# Changing a minibinder against a MarR family regulator

The target was a MarR family transcriptional regulator from Betaproteobacteria.

Target sequence: MQLKPQDFLVALKLVAWGEQRWTYARLAQELGISVSEAHACIKRGLQAGLLVDTALLIPPPEVAPGVQEGGAVYRVQARPRRARADSSDSTGSADNPAKVHGRNLAEFAVHGAKYAFPADRLPVSVGVPTSHSAPAFTSVFAPGSDDWVWPHPNGSVRGQGLEPLHPSVPFAAMQDTKLYEMLALFDALRVGRARERGMALKRLPLLIYPDGPKPAERPMYG

Starting binder: MSEKDLEKMSPEELQKAFGKIQAKILDAAKAGKKVSREDLRLLAAAFRRMREKMGPEKAKQLLEIFGSEHVKRYLSKEDYEFLMREMSR

This is the structural model for those sequences.
Amino acid sequence: MQLKPQDFLVALKLVAWGEQRWTYARLAQELGISVSEAHACIKRGLQAGLLVDTALLIPPPEVAPGVQEGGAVYRVQARPRRARADSSDSTGSADNPAKVHGRNLAEFAVHGAKYAFPADRLPVSVGVPTSHSAPAFTSVFAPGSDDWVWPHPNGSVRGQGLEPLHPSVPFAAMQDTKLYEMLALFDALRVGRARERGMALKRLPLLIYPDGPKPAERPMYG
Amino acid sequence: MSEKDLEKMSPEELQKAFGKIQAKILDAAKAGKKVSREDLRLLAAAFRRMREKMGPEKAKQLLEIFGSEHVKRYLSKEDYEFLMREMSR
Repeated sequence: MQLKPQDFLVALKLVAWGEQRWTYARLAQELGISVSEAHACIKRGLQAGLLVDTALLIPPPEVAPGVQEGGAVYRVQARPRRARADSSDSTGSADNPAKVHGRNLAEFAVHGAKYAFPADRLPVSVGVPTSHSAPAFTSVFAPGSDDWVWPHPNGSVRGQGLEPLHPSVPFAAMQDTKLYEMLALFDALRVGRARERGMALKRLPLLIYPDGPKPAERPMYG
Repeated sequence: MSEKDLEKMSPEELQKAFGKIQAKILDAAKAGKKVSREDLRLLAAAFRRMREKMGPEKAKQLLEIFGSEHVKRYLSKEDYEFLMREMSR
């Protein structure tokens, strides 16, 4: 099991879509990846617990012996198929192959992803602004700090280059404002100063998991 | 590049053109140089073509993505107001 950068990108895209119906073809097109890679991303996201298979959201079967160790048991078993015409008021459409596990993805994004996918600096170039330089955040911070950009021929801002989470990120961000915000907040966690990181620590989990319990405000440093 | 060239562009080509024109404008403004009114007109024309081909909501999203705040930050008031008028045509 090895989570890849595009798996995180796909998971964030599903957050950006929210309850919208999607297909693998649309996912691949909007993220600039192949359809087969989109399928692989969903599979790895499910294996890692960042996504939940909607077909497996049924009442748990009777608990098999040997799994009673102080709690409920969750196992993947042969699945009965329910008619999907039944409900559409969940985190994802009832017709979608998978949906986001909001709590797990938020925890990974904030506490794990920057260590799994560390940032590399690239030369100064024209690109798509990221981190605190993303359009959603330029009015929050005074000018005069370095602009960060994902280098890209369709970029519009010159700044310090930052290797994106995945080569498709500049394209994907330019297609979807909500996805862009989350990707920029992730970069602020990777390269931001204390204020930019503080903003990202507060905003990113709320974008991913708005309906969860209030995040523990842990003064846990280091 | 002319406004006629923009009419023939796909949405993806328009996004590239918009970005290149904006980067040129921002580079000039950051360097303290006078910003070309022809470049501002062309930027606005590219935006209008994006609005025509993609619809007003998608074009607005893309304007937010391309960093209209970056342009507002560095342009003089007069140039920014000129740009806004041209974009609204």

All structures and binding outcomes here were computed predictions, not measurements.

## Step 1: Ala23→Asn

Against the target, Ala23→Asn made for a worse predicted binder. Ala23, on the binder's second helix, had rested against target Ser156, whereas the variant could not be placed reliably. A polar amide may have been hard to accommodate there. The starting design remained the template, the best design so far.

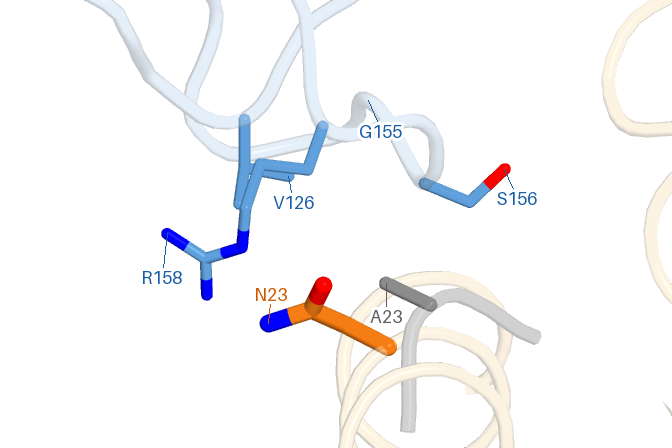
Ala23→Asn near target Val126, Ser156 and Arg158, with the old side chain gray, the new one orange and target residues blue. Each close-up shows one of several predicted models, with close polar atoms joined by dashes; the discussion ignores those that don't recur across predictions.

## Step 2: Asp27→Pro

Following Asp27→Pro, the modelled complex was less stable. Asp27 had formed a salt bridge from helix 2 to target Arg158. Proline removed the charge and probably strained the helix, either of which could explain why no convincing arrangement emerged. The change was dropped.

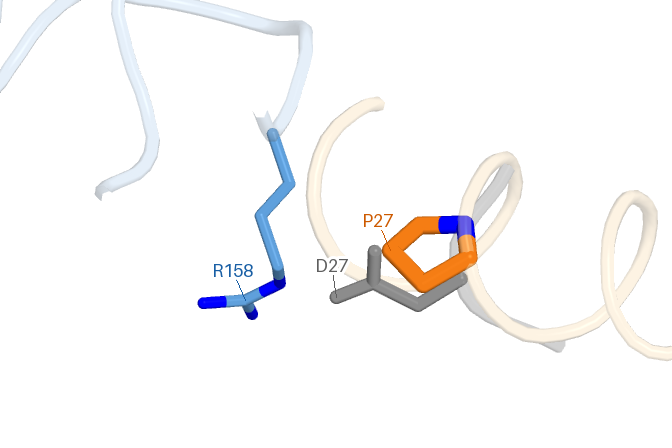
Asp27→Pro overlaid on the template's pose, beside target Arg158.

## Step 3: Glu64→Asp

With Glu64→Asp, the binder's predicted affinity held about steady. Glu64, on helix 4, had only grazed target Pro135 and Thr177, and the shorter aspartate grazed just Pro135. Neither acid seemed to contribute much, and the template kept its glutamate.

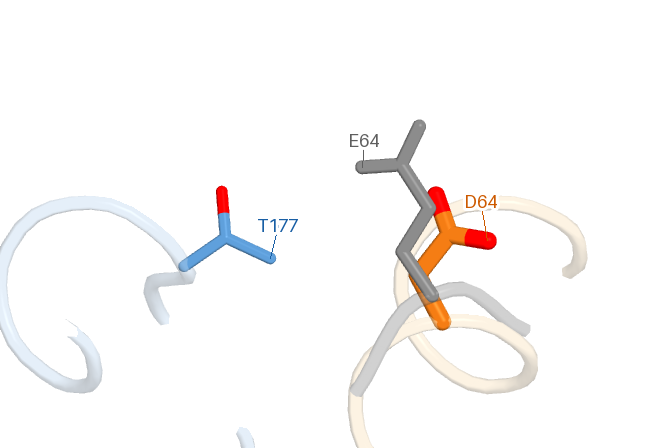
Glu64→Asp beside target Thr177.

## Step 4: Leu26→Thr/Leu62→Glu

For Leu26→Thr/Leu62→Glu, the computed binding verdict was unfavorable. Leu26 had lightly touched target Ser156 and Val157, and Leu62 target Met174. The variant had no dependable placement and was discarded. These leucines may have supported the binder's own hydrophobic packing, though their effects were not separated.

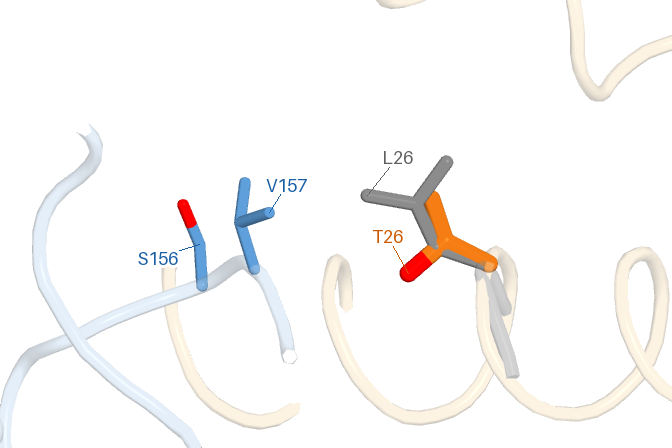
Leu26→Thr overlaid on the template's pose, near target Ser156 and Val157.

## Step 5: Gln15→Ser/Lys16→Ser

Gln15→Ser/Lys16→Ser made for a weaker binder in the prediction. Gln15 had brushed target Met174 and Gln175, while Lys16 lay against target Asn154. Serines may have been too short to reach, but the variant's position was too uncertain to tell. Neither change was kept.

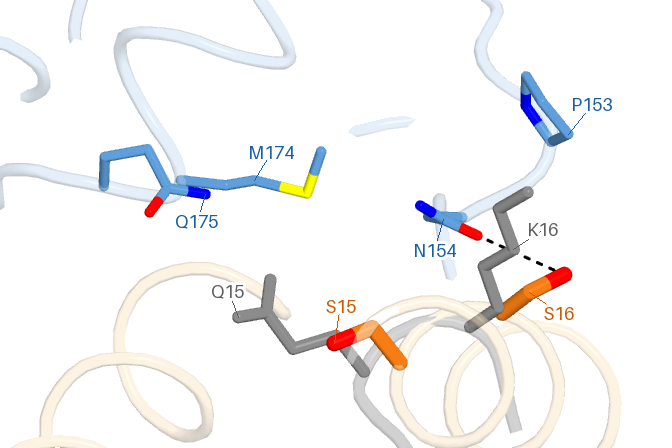
Gln15→Ser/Lys16→Ser with target Pro153, Asn154, Met174 and Gln175.

## Step 6: Gln61→His

After Gln61→His, the complex was predicted to be less stable. Gln61, on helix 4, had made only glancing contact with target Thr177. So slight a contact did not explain why the histidine variant lacked a clear binding mode. The template stayed as it was.

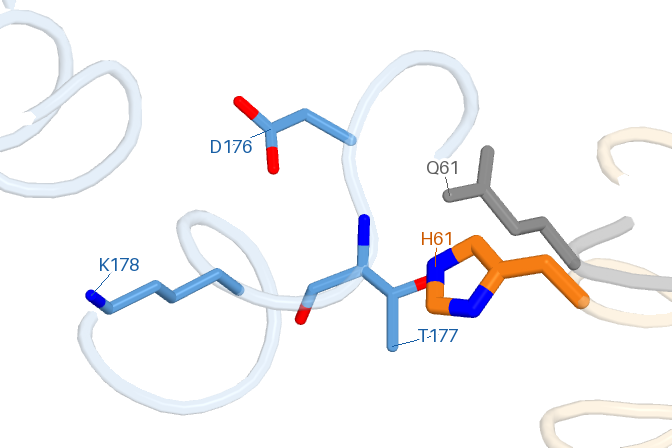
Gln61→His overlaid on the template's pose, near target Asp176, Thr177 and Lys178.

## Step 7: Asp27→Glu/Glu69→Asp

The binder was modified through Asp27→Glu/Glu69→Asp, and its expected affinity fell. Asp27 had paired with target Arg158, and Glu69 had skimmed target Pro135 and Thr138. Both charges survived, yet no trustworthy pose did, suggesting that side-chain length mattered at one or both sites. The pair was set aside.

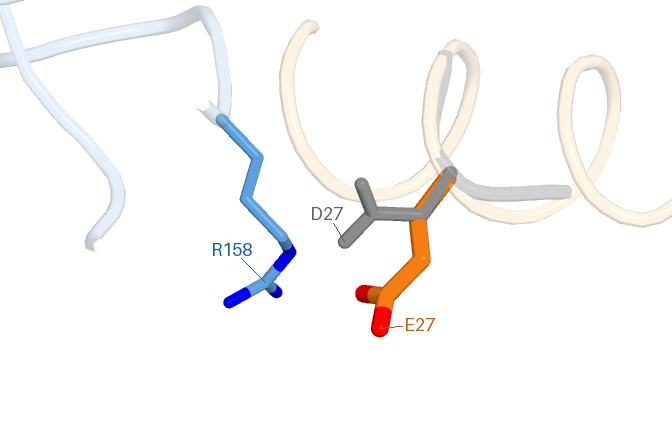
Asp27→Glu overlaid on the template's pose, beside target Arg158.

## Step 8: Ala23→His/Phe66→Thr

The predicted verdict on Ala23→His/Phe66→Thr was unfavorable. Ala23 had sat against target Ser156, while Phe66 hydrogen-bonded to that serine through its backbone and leaned on target Met174. Histidine may have crowded the site, or threonine may have sacrificed useful aromatic packing. The variant's placement was unresolved, and the template stood.

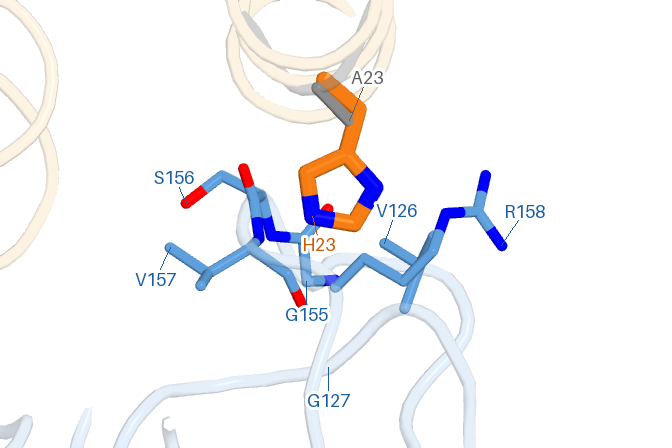
Ala23→His overlaid on the template's pose, near target Val126, Ser156, Val157 and Arg158.

## Step 9: Gln15→Lys/Lys30→Arg

Against the target, Gln15→Lys/Lys30→Arg gave a poorer modelled binder. Gln15 had been peripheral, whereas Lys30 had formed a salt bridge with target Asp147. Arginine's broader tip may have fitted badly, or the added charge at binder position 15 may have interfered. No reliable structure settled the question, and both changes were dropped.

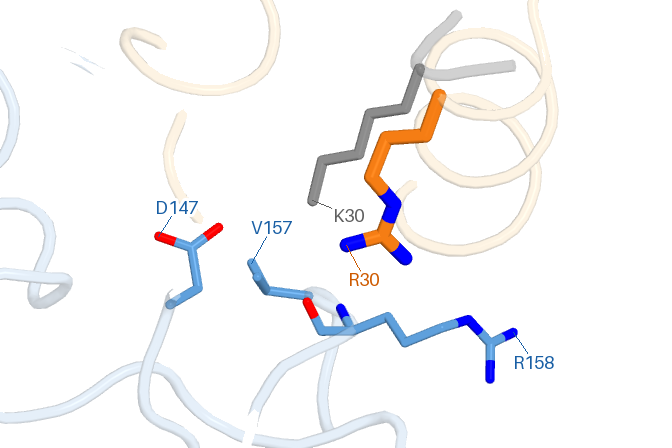
Lys30→Arg overlaid on the template's pose, near target Asp147, Val157 and Arg158.

## Step 10: Glu69→His

Following Glu69→His, the predicted complex was more stable. Where the glutamate on helix 4 had hardly reached target Pro135 and Thr138, histidine settled against Thr138. A largely neutral ring plausibly suited this uncharged stretch of loop better than a carboxylate.

Binder Arg73 also gained contact with target Thr138, and binder Lys16 shifted from target Asn154 to Pro153. This design became the template.

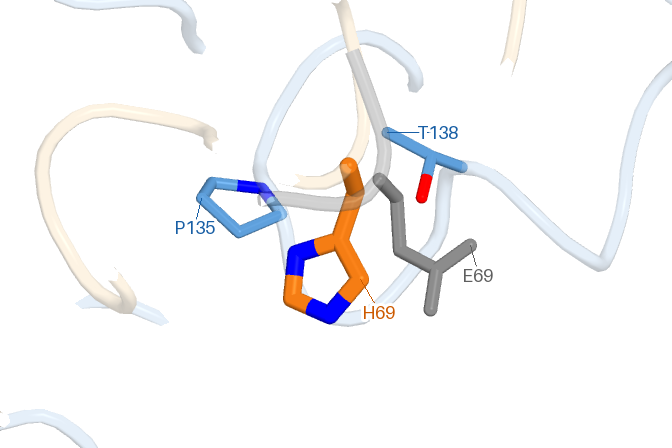
Glu69→His beside target Pro135 and Thr138.

## Step 11: Ile65→Val/Arg73→Ile

With Ile65→Val/Arg73→Ile, computed affinity fell far below the new template's. Ile65 had nestled among target Met174, Thr177 and Tyr180. Arg73 had lain against target Thr138 and Pro143 and hydrogen-bonded to the backbone of Phe141 and Ala142.

The variant could not be positioned with confidence and was rejected. Valine offers less hydrophobic surface and isoleucine lacks arginine's hydrogen-bonding tip, so either change could have been responsible.

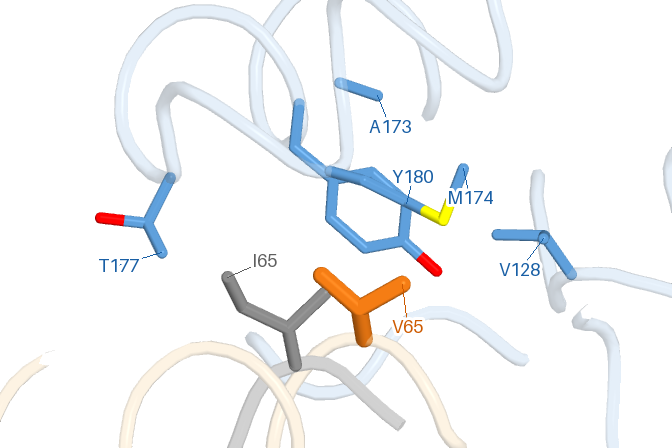
Ile65→Val among target Val128, Met174, Thr177 and Tyr180.

## Step 12: Lys30→Glu

For Lys30→Glu, the modelled binding verdict was strongly unfavorable. Lys30 had paired with target Asp147 and donated a hydrogen bond to the backbone of target Arg158. Glutamate could do neither and probably repelled the aspartate. No credible pose emerged, and the template kept its lysine.

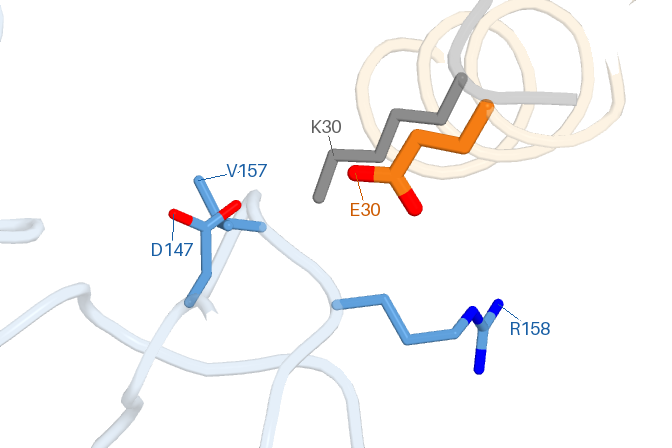
Lys30→Glu overlaid on the template's pose, near target Asp147, Val157 and Arg158.

## Step 13: Gln15→Leu/Arg73→Glu

Gln15→Leu/Arg73→Glu made for a far worse predicted binder, with no well-defined placement. Gln15 had merely brushed target Asn154, while Arg73 had gripped the target loop around Phe141. An acid facing backbone carbonyls seemed the likelier culprit, though it was not tested alone. Neither change went forward.

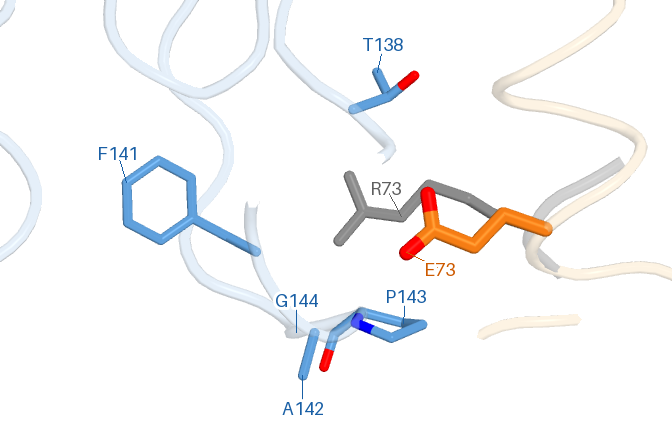
Arg73→Glu overlaid on the template's pose, near target Thr138, Phe141, Ala142 and Pro143.

## Step 14: Gly19→Pro

After Gly19→Pro, the computed complex was much less stable. Gly19 had sat just within reach of target Gly155 and Ser156. Proline may have bent helix 2 or crowded this approach, although the variant's geometry remained uncertain. Glycine stayed in the template.

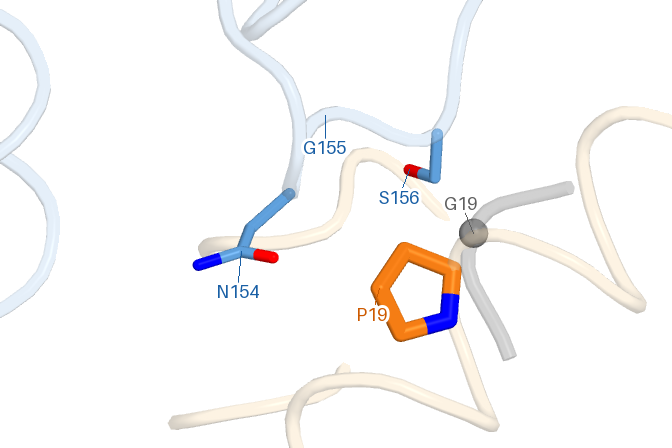
Gly19→Pro near target Asn154, Gly155 and Ser156.

## Step 15: Glu64→Tyr

The binder was modified through Glu64→Tyr, and its predicted affinity rose sharply. Glutamate had only skimmed target Pro135, but tyrosine pressed against both Pro135 and Thr177. Aromatic rings pack well against proline, and this one apparently bridged the target's loop and helix as neither acid had.

Elsewhere, binder Ala23 gained a backbone-to-backbone hydrogen bond with target Ser156, and binder Gln61 settled against target Thr177. Binder Phe66 shifted its packing from target Met174 to Ser156, while binder His70 lost packing against target Pro129 and Thr138. Tyr64 joined His69 in the template.

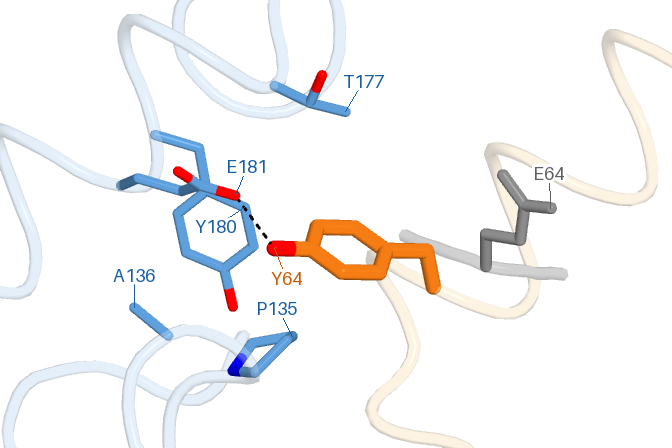
Glu64→Tyr among target Pro135, Thr177 and Tyr180.

## Step 16: Ala23→Val/Lys58→Arg

For Ala23→Val/Lys58→Arg, the predicted binding verdict was favorable. Ala23 had contacted target Val126 and the Ser156 backbone, and valine now packed across Val126, Ser156 and Val157, plausibly a good nonpolar fit for these strands. Lys58 had scarcely reached target Met174, whereas arginine hydrogen-bonded to its backbone.

Binder Gln22 gained a hydrogen bond to the target's Ser156 backbone, and binder Tyr64 reached target Tyr180. Binder Asp27 lost packing against target Arg158 but kept the salt bridge. Both changes were carried forward, with their separate contributions unknown.

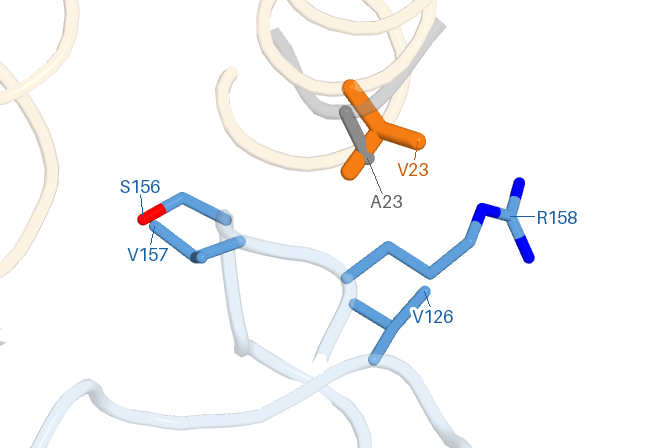
Ala23→Val with target Val126, Ser156, Val157 and Arg158.

## The resulting design

The best design carried Ala23→Val/Lys58→Arg/Glu64→Tyr/Glu69→His. It had a confidently modelled interface and was predicted to bind far better than the start.

Final sequence: MSEKDLEKMSPEELQKAFGKIQVKILDAAKAGKKVSREDLRLLAAAFRRMREKMGPERAKQLLYIFGSHHVKRYLSKEDYEFLMREMSR

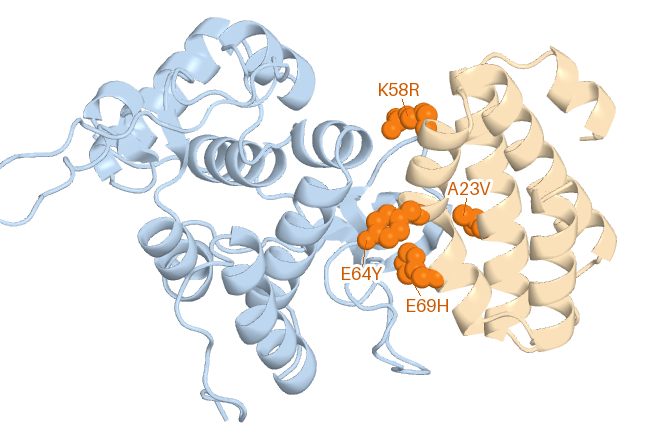
The final complex, with the target pale blue, the binder pale orange and the changed side chains as orange spheres.

## What this target wants

On binder helix 4, the predictions favored rings in place of loosely engaged acids: tyrosine at 64 against target Pro135, Thr177 and Tyr180, and histidine at 69 against target Thr138. The best design also retained hydrophobic Ile65 and Phe66, hydrogen-bonding His70 and long, positive Arg73, although none was varied alone.

On helix 2, they favored aspartate at 27 opposite target Arg158 and lysine at 30 opposite target Asp147, with Gln22 hydrogen-bonding to target Ser156. Binder position 23 appeared to suit a compact nonpolar side chain, with valine favored in combination with arginine at 58.

The predictions argued against proline at binder positions 19 and 27, asparagine at 23, histidine at 61 and an acid at 30. Paired changes also cautioned against replacing Arg73 or making Leu26 and Leu62 polar. Even swaps that preserved charge could weaken predicted binding, suggesting that reach and shape mattered too.